A site made mostly of β-strands poses a mixed chemical problem: a binder has to cover exposed greasy side chains while accommodating the backbone groups and charged residues around them. Here the site belonged to bacterial holo-[acyl-carrier-protein] synthase, and the binder was a helical, 75-residue minibinder.

Target sequence: MIKSGLSIVETKEIETLKPLEKFFTKSEIEESKRKIQSLAGKLAGKKSFLIAAGINNVDILNKIEIKKRSSGKPYIKINDFSIKKNLEEKCISISISHIEKFAVAFCLIYDKKETGIP

Starting binder: MDPVYAFLEFISEEGFTPEELRRFQQSSEILETLRRLAIESGRHADSAYSVDGKPYPIPEEAREIYRRVVERVRQ

Predicted complex (target, then binder):
Amino acid sequence: MIKSGLSIVETKEIETLKPLEKFFTKSEIEESKRKIQSLAGKLAGKKSFLIAAGINNVDILNKIEIKKRSSGKPYIKINDFSIKKNLEEKCISISISHIEKFAVAFCLIYDKKETGIP
Amino acid sequence: MDPVYAFLEFISEEGFTPEELRRFQQSSEILETLRRLAIESGRHADSAYSVDGKPYPIPEEAREIYRRVVERVRQ
């Protein structure tokens, strides 16, 4: 079973998110240096994941974190035990593109036995 | 270049207004196109014939779908 989600976030929406710690981890806030373009990318990535996972609860946004591999490719770290356990056997692919005004993200969730999906 | 990332760059660089972007985001055609690109690029990533580092270009069909949806949301 392959699940997907697409999310688009206007960068100025970040200005309405108070406090930021409800929507981002401390590490995400520090890495972004509170820049709204960077935070919008992280939010778009996390929302695309929630859509793909079928999770309607946005109260867990600060319990999931967008990190970067050494290559620069984003991935999601899940700090919520229930979600992490439920997706234990799945692979999660996240792609993010952003500019000054908005960020776009796409998430794919698939079984580890699916070959050929990066 | 990852064709999923390249397709997202089309979206991000198109210059949509917020309302156009909301309509674009709701397009089932775009979601399915992105899903197909992700699956297809994964099928070719570790092929012995593709280890030369050649990019996976965005197929003409995907580009036509993109253009059609852009026109639709801007009407």

All structures and binding changes were computed predictions, not measurements. A script chose the swaps, applying each set to the running best. Below, target residues are labelled as such, and all others belong to the binder.

## Trial 1: Positions 11, 16, 30 and 38

The swaps were isoleucine 11 to leucine, phenylalanine 16 to tyrosine, isoleucine 30 to tryptophan and alanine 38 to valine. Ile11 had rested on target Val104, while the others grazed the hydrophobic face.

The predicted verdict was destabilizing for binding, so the starting design stayed. The variant could not be placed reliably. Added bulk may have crowded the interface, but no swap could be singled out.

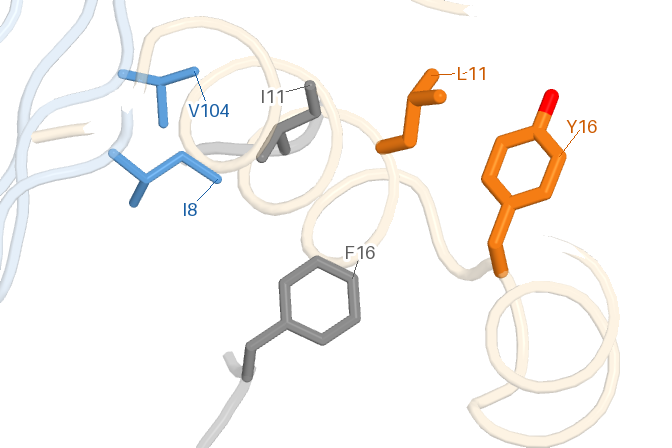
Phenylalanine 16 to tyrosine and isoleucine 11 to leucine are overlaid on the earlier pose, with old side chains gray, new ones orange and target Ile8 and Val104 blue. Dashes in these pictures mark polar contacts in a single prediction; the text goes by what most predictions agree on, which may be fewer bonds.

## Trial 2: Positions 11 and 25

Next came isoleucine 11 to lysine and glutamine 25 to valine. The originals had touched target Val104 and Ile8, respectively.

This variant was expected to bind less tightly than the running best. Its pose was uncertain, though a charge beside a hydrophobic patch was a plausible cost.

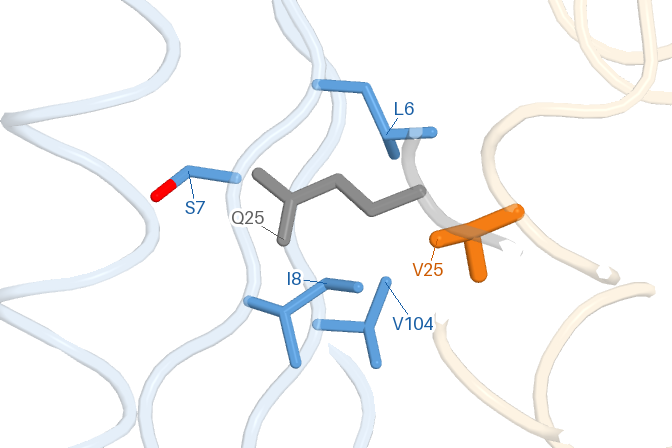
Glutamine 25 to valine is shown with target Leu6, Ser7, Ile8 and Val104.

## Trial 3: Positions 12, 16, 34 and 35

This trial combined serine 12 to leucine, phenylalanine 16 to valine, leucine 34 to tryptophan and arginine 35 to tyrosine. Ser12 had hydrogen-bonded to target Ser97, Phe16 brushed target Phe102, Leu34 covered target Leu6 and Phe106, and Arg35 met target Ile2.

Introducing these swaps lowered predicted binding. No dependable pose emerged, leaving the loss of a hydroxyl and the bulky new aromatics as suspects only.

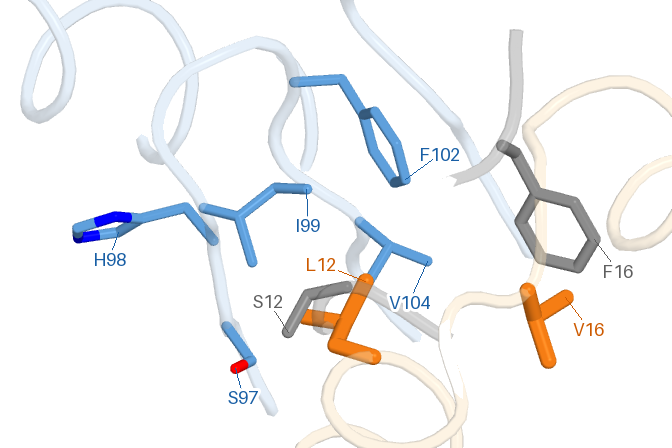
Serine 12 to leucine and phenylalanine 16 to valine appear with target Ser97, Ile99 and Phe102.

## Trial 4: Positions 43 and 49

Two loop swaps followed, arginine 43 to threonine and tyrosine 49 to glutamate. Arg43 had only skimmed target Gly116, and Tyr49 had no consistent partner.

The computed effect was stabilizing, and this became the running best. The binder shifted, Thr43 made a backbone hydrogen bond with target Lys73, Val4 moved onto target Ser95 and Val104, and Phe7 reached target Leu6. Glu49 had no lasting contact, so the benefit may have come from reseating the binder.

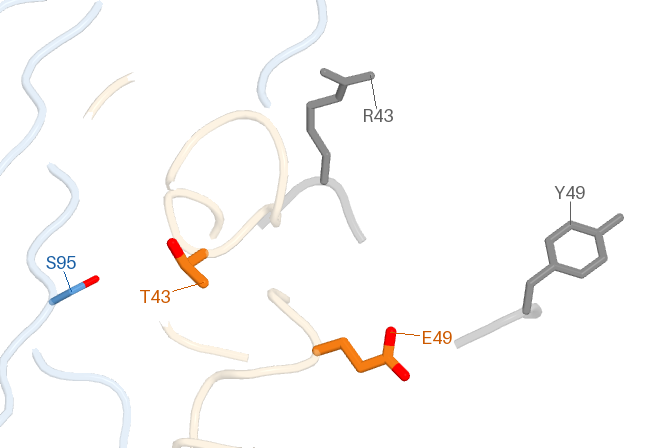
Arginine 43 to threonine and tyrosine 49 to glutamate are shown with target Ser95, the old binder overlaid on the new pose.

## Trial 5: Positions 12 and 21

The swaps were serine 12 to glutamate and leucine 21 to arginine. Ser12 had been grazing target Ile99, while Leu21 lay against target Ile8 and Phe102.

The variant was predicted to bind far less tightly than the running best. With no trustworthy pose, the two charges could not be judged separately, though glutamate may have been poorly solvated beside target Ile99.

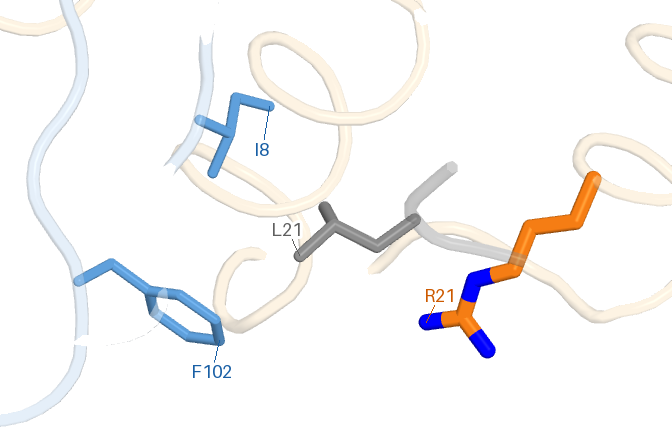
Leucine 21 to arginine is overlaid on the earlier pose beside target Ile8 and Phe102.

## Trial 6: Positions 7, 8, 21 and 30

This set was phenylalanine 7 to proline, leucine 8 to alanine, leucine 21 to isoleucine and isoleucine 30 to glutamine. Phe7 and Leu8 had together spanned target Leu6, Ile8, Ile99, Phe102 and Val104. Leu21 shared that patch, and Ile30 sat at its edge.

Introducing them sharply lowered modelled binding and left the placement unresolved. Proline probably disturbed the first helix, while alanine would cover much less surface than leucine.

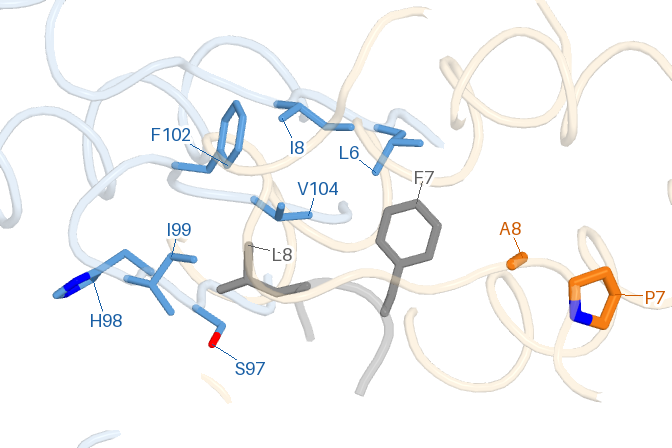
Leucine 8 to alanine and phenylalanine 7 to proline are overlaid on the earlier pose near target Leu6, Ile8, Ile99 and Val104.

## Trial 7: Positions 2, 21, 25 and 30

The swaps were aspartate 2 to asparagine, leucine 21 to arginine, glutamine 25 to serine and isoleucine 30 to valine. Leu21 had contacted target Ile8 and Phe102, and Gln25 hydrogen-bonded to the backbone of target Ile8. Asp2 and Ile30 made only marginal contact.

The prediction was strongly stabilizing, and all four were carried forward. Arg21 kept leucine's contacts and added a salt bridge to target Glu10. Ser25 still lay against target Leu6 and Ile8, and the binder's loop gained backbone hydrogen bonds to target Ser71.

Arginine plausibly suited this spot because its aliphatic stem can cover nonpolar surface while its tip reaches an acid, although it was not tested alone. Its presence here also pointed to Glu12 as the likelier problem in trial 5.

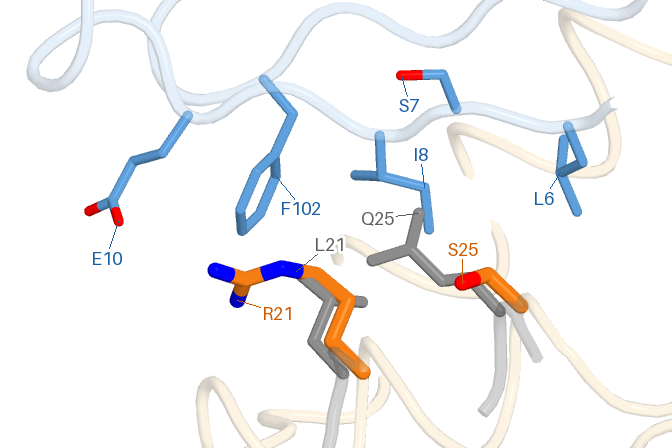
Leucine 21 to arginine and glutamine 25 to serine appear with target Leu6, Ile8, Glu10 and Phe102.

## Trial 8: Positions 12 and 39

Serine 12 to glutamate was paired with isoleucine 39 to glutamate. Ser12 had lightly touched target Ile99, and Ile39 nestled against target Leu108 and Ile117.

This variant was expected to bind far less tightly than the running best. In a shifted pose, Glu12 pressed against target Ile99, while Glu39 left isoleucine's partners and merely brushed target Ile2. Both acids were probably poor matches for these nonpolar surroundings.

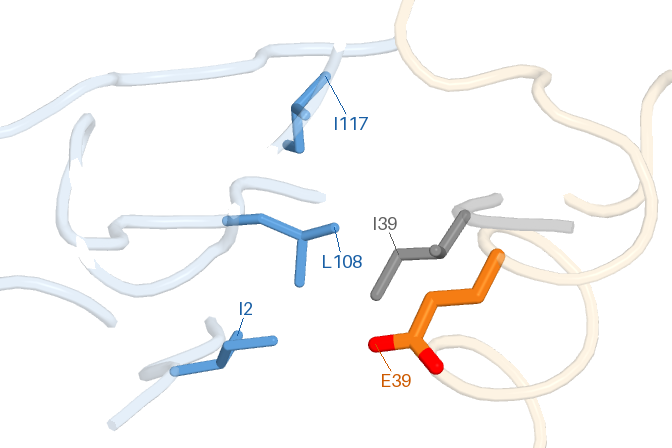
Isoleucine 39 to glutamate is shown with target Ile2, Leu108 and Ile117.

## Trial 9: Positions 8, 12, 35 and 46

The swaps were leucine 8 to phenylalanine, serine 12 to threonine, arginine 35 to lysine and aspartate 46 to glutamate. Leu8 had lain along target Ser97 to Ile99, with Ser12 nearby. Arg35 spanned target Ile2, Phe106 and Leu108, and Asp46 paired with target Arg69.

Introducing them reduced predicted binding. The pose moved, Phe8 and Thr12 reached target Phe102, and Glu46 bridged to target Lys73 instead. Lys35 kept only target Ile2, suggesting that arginine's broader coverage was part of what had been lost.

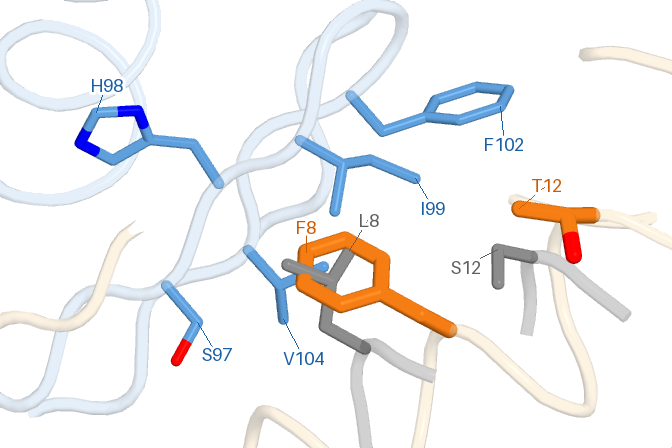
Leucine 8 to phenylalanine and serine 12 to threonine appear with target Ser97, His98, Ile99, Phe102 and Val104.

## Trial 10: Position 11

Isoleucine 11 to leucine was tried alone. Ile11 had been resting on target Ile8.

The modelled verdict was destabilizing. Leu11 added target Phe102, but Phe7 lost target Ile8 and Arg35 lost target Phe106. Moving the side chain's branch point apparently unsettled the packing elsewhere.

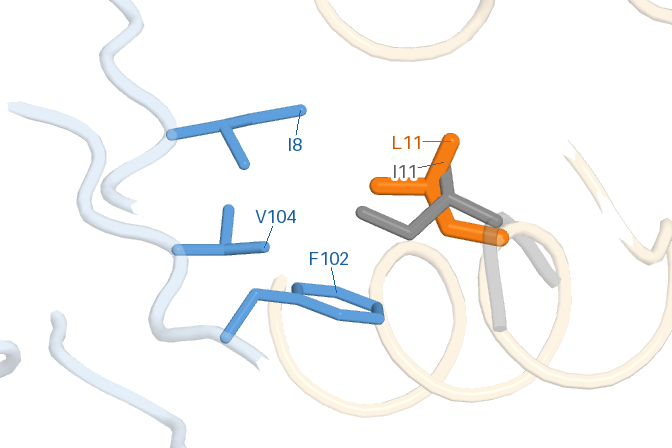
Isoleucine 11 to leucine is shown with target Ile8, Phe102 and Val104.

## Trial 11: Positions 25, 33, 47 and 62

This trial made serine 25 to glutamine, threonine 33 to alanine, serine 47 to alanine and alanine 62 to valine. Only Ser25 had regular partners, target Leu6 and Ile8.

The variant was predicted to bind less tightly than the running best. Gln25 regained its hydrogen bond and Ala47 met target Ser95, but Asp46 lost its salt bridge to target Arg69 and His44 left target Tyr110. Those loop losses may have outweighed the gains.

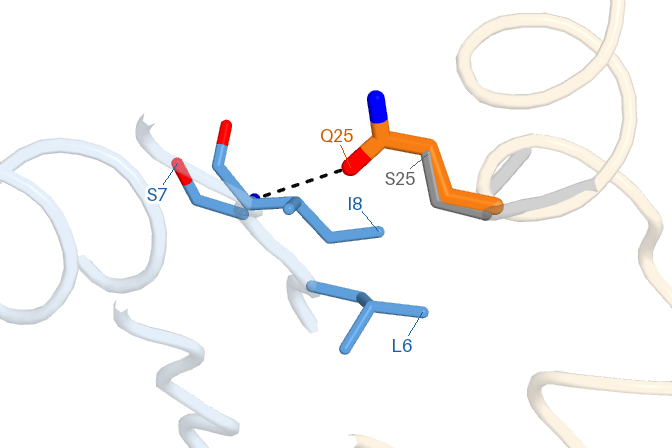
Serine 25 to glutamine appears beside target Leu6, Ser7 and Ile8.

## Trial 12: Positions 11 and 47

Isoleucine 11 to leucine came with serine 47 to alanine. Ile11 had touched target Ile8, whereas Ser47 had no settled contact.

Introducing the pair lowered computed binding. Leu11 again added target Phe102, and Ala47 skimmed target Lys73 and Ile94. The Phe7 and Arg35 losses from trial 10 recurred, making leucine the likelier cause.

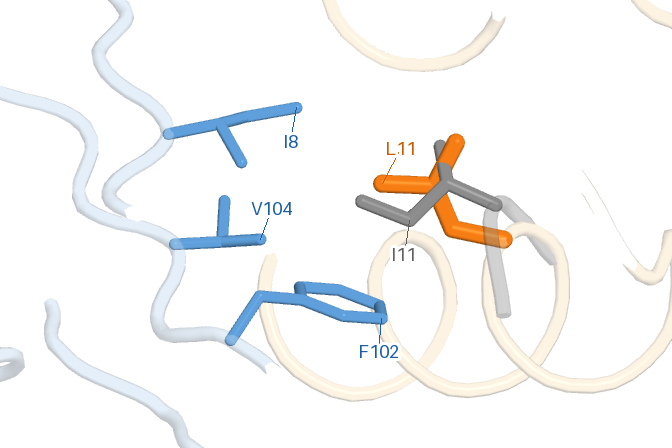
Target Ile8, Phe102 and Val104 are drawn around the isoleucine 11 to leucine swap.

## Trial 13: Positions 5, 7, 11 and 71

The swaps were tyrosine 5 to glutamate, phenylalanine 7 to leucine, isoleucine 11 to leucine and glutamate 71 to aspartate. Tyr5 had leaned on target Ser97, Phe7 on target Leu6, Ile8 and Val104, and Ile11 on target Ile8. Glu71 had no steady partner.

The predicted effect was roughly neutral, so the running best stayed. Glu5 scarcely reached target Ser97, Leu7 held target Leu6, and Leu11 moved to target Phe102. Since Leu11 alone had been unfavorable, another swap probably compensated.

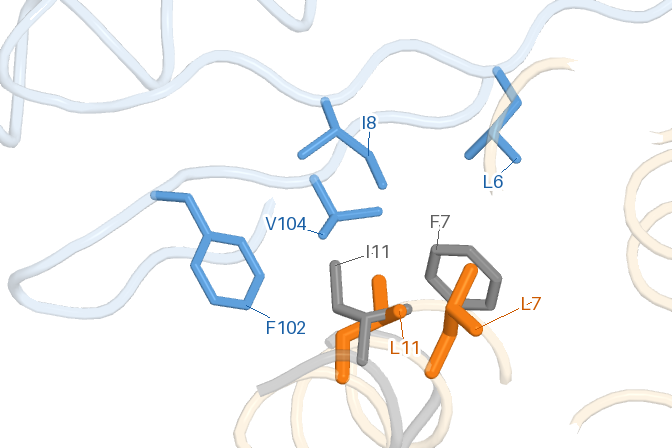
Phenylalanine 7 to leucine and isoleucine 11 to leucine appear with target Leu6, Ile8, Phe102 and Val104.

## Trial 14: Positions 21, 25, 44 and 49

This set was arginine 21 to leucine, serine 25 to glutamine, histidine 44 to tyrosine and glutamate 49 to tyrosine. Arg21 had bridged to target Glu10, Ser25 touched target Leu6 and Ile8, His44 lay against target Tyr110 and Ile117, and Glu49 grazed target Ser71.

The variant was expected to bind much less tightly than the running best. Leu21 kept the nonpolar contacts without the salt bridge, Gln25 hydrogen-bonded to target Ile8, Tyr44 traded target Tyr110 for target Leu108, and Tyr49 found no partner. Losing the charge pair likely contributed.

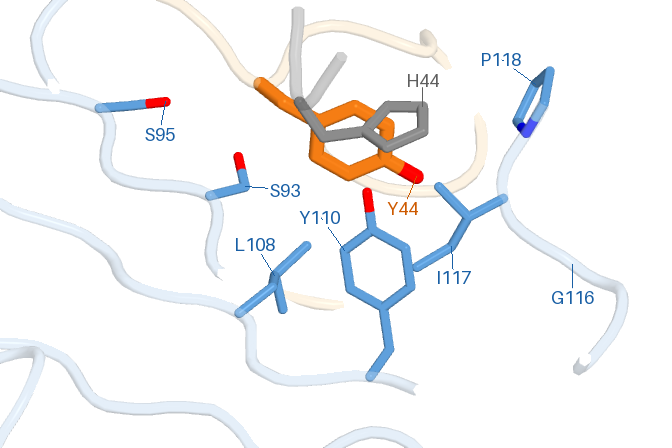
Histidine 44 to tyrosine is shown with target Ser93, Leu108, Tyr110 and Ile117.

## Trial 15: Positions 7, 35, 44 and 50

The swaps were phenylalanine 7 to arginine, arginine 35 to tyrosine, histidine 44 to lysine and serine 50 to tyrosine. Phe7 had covered the patch around target Leu6, and the others hydrogen-bonded with target Ile2, Ser93 and Ser71, respectively.

Introducing them greatly lowered predicted binding. There was no reliable pose to interpret, but burying a charge at position 7 could have been costly.

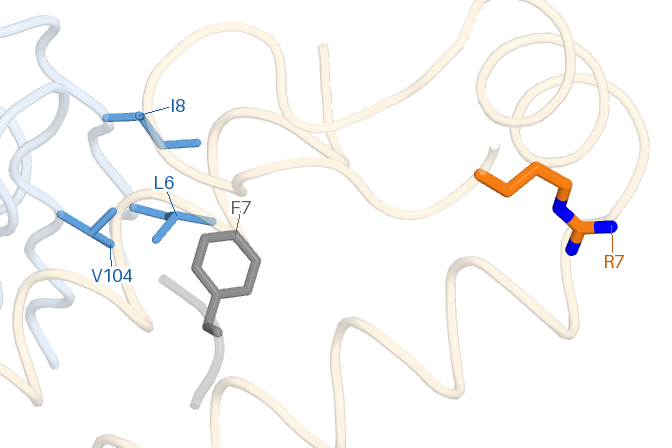
Phenylalanine 7 to arginine is overlaid on the earlier pose with target Leu6, Ile8 and Val104.

## Trial 16: Positions 21, 25, 30 and 49

This trial combined arginine 21 to tyrosine, serine 25 to glutamine, valine 30 to isoleucine and glutamate 49 to tyrosine. Arg21 and Ser25 had together engaged target Leu6, Ile8, Glu10 and Phe102, while Val30 and Glu49 made glancing contacts.

The computed verdict was strongly destabilizing, and the binder's position was uncertain. As in trial 14, Arg21, Ser25 and Glu49 were all removed, suggesting that at least one mattered.

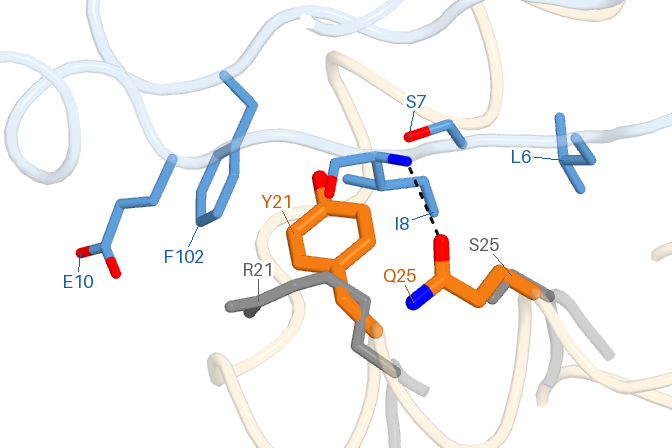
Serine 25 to glutamine and arginine 21 to tyrosine appear with target Leu6, Ile8, Glu10 and Phe102.

## Trial 17: Position 7

Phenylalanine 7 to leucine was tried alone. The ring had contacted target Leu6, Ile8 and Val104.

The variant was predicted to bind more tightly than the running best and replaced it. Leu7 kept only target Leu6, Leu31 gained target Gly5, and the loop's backbone bonds to target Ser71 disappeared. These contacts did not readily explain the gain, though a smaller side chain may have let the helices settle better.

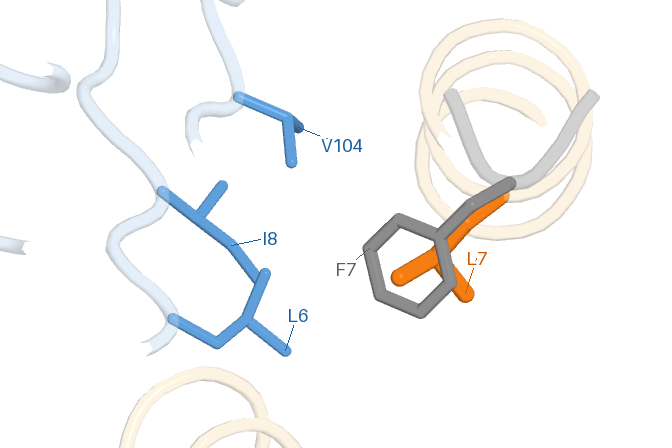
Phenylalanine 7 to leucine is shown with target Leu6, Ile8 and Val104.

## Trial 18: Positions 8, 34, 39 and 44

The swaps were leucine 8 to methionine, leucine 34 to tyrosine, isoleucine 39 to methionine and histidine 44 to arginine. Leu8 had covered the patch around target Ile99, Leu34 target Leu6 and Phe106, Ile39 target Leu108 and Ile117, and His44 target Tyr110 and Ile117.

Introducing them cut modelled binding sharply. Met8 added target Ala103, but Tyr34 lost target Leu6, Met39 exchanged target Leu108 for target Ile2, and Arg44 kept only a backbone bond to target Ser93. The longer side chains probably fitted the surface less closely.

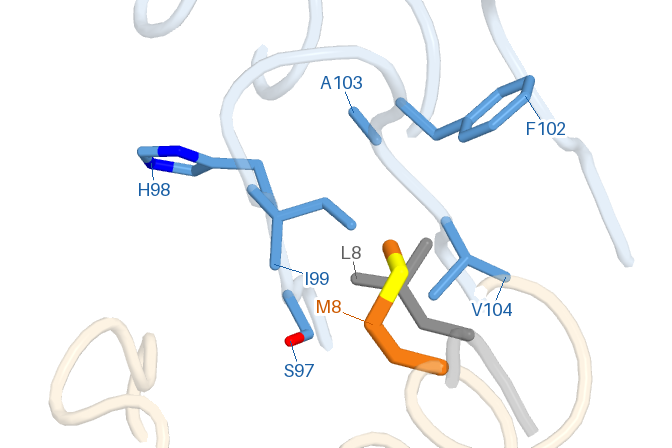
Leucine 8 to methionine appears with target Ile99, Phe102, Ala103 and Val104.

## What the predictions favored

The best design overall came from trial 17, with a confidently modelled interface and far better predicted binding than the start. It carried the swaps from trials 4, 7 and 17: Asn2, Leu7, Arg21, Ser25, Val30, Thr43 and Glu49.

Final binder: MNPVYALLEFISEEGFTPEERRRFSQSSEVLETLRRLAIESGTHADSAESVDGKPYPIPEEAREIYRRVVERVRQ

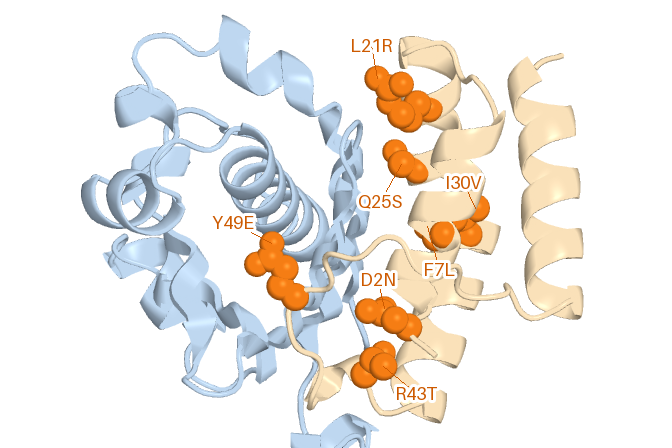
The final complex is shown with the target pale blue, the binder pale orange and side chains changed from the start as orange spheres.

The predictions favored medium-sized aliphatic side chains over the strands: Leu7 on target Leu6, Leu8 around target Ile99 and Val104, Ile11 on target Ile8, Leu31 and Leu34 on target Leu6 and Phe106, and Ile39 on target Leu108 and Ile117. Only two preferences were isolated, leucine over phenylalanine at position 7 and isoleucine over leucine at position 11.

Around that core, the favored design used arginines for both packing and polar contact, with Arg21 reaching target Glu10 and Arg35 the backbone of target Ile2. It kept a small serine at position 25 and His44 against target Tyr110. Glu49 paired with target Lys68, and Ser50 made backbone bonds with target Ile96 and His98, although these loop contacts varied between models.

The predictions argued against acids at positions 12 and 39, charges at 7 and 11, proline in the first helix, and aromatics at 21, 34 and 35. All of those came in groups of swaps, so they were cautions rather than separately established rules.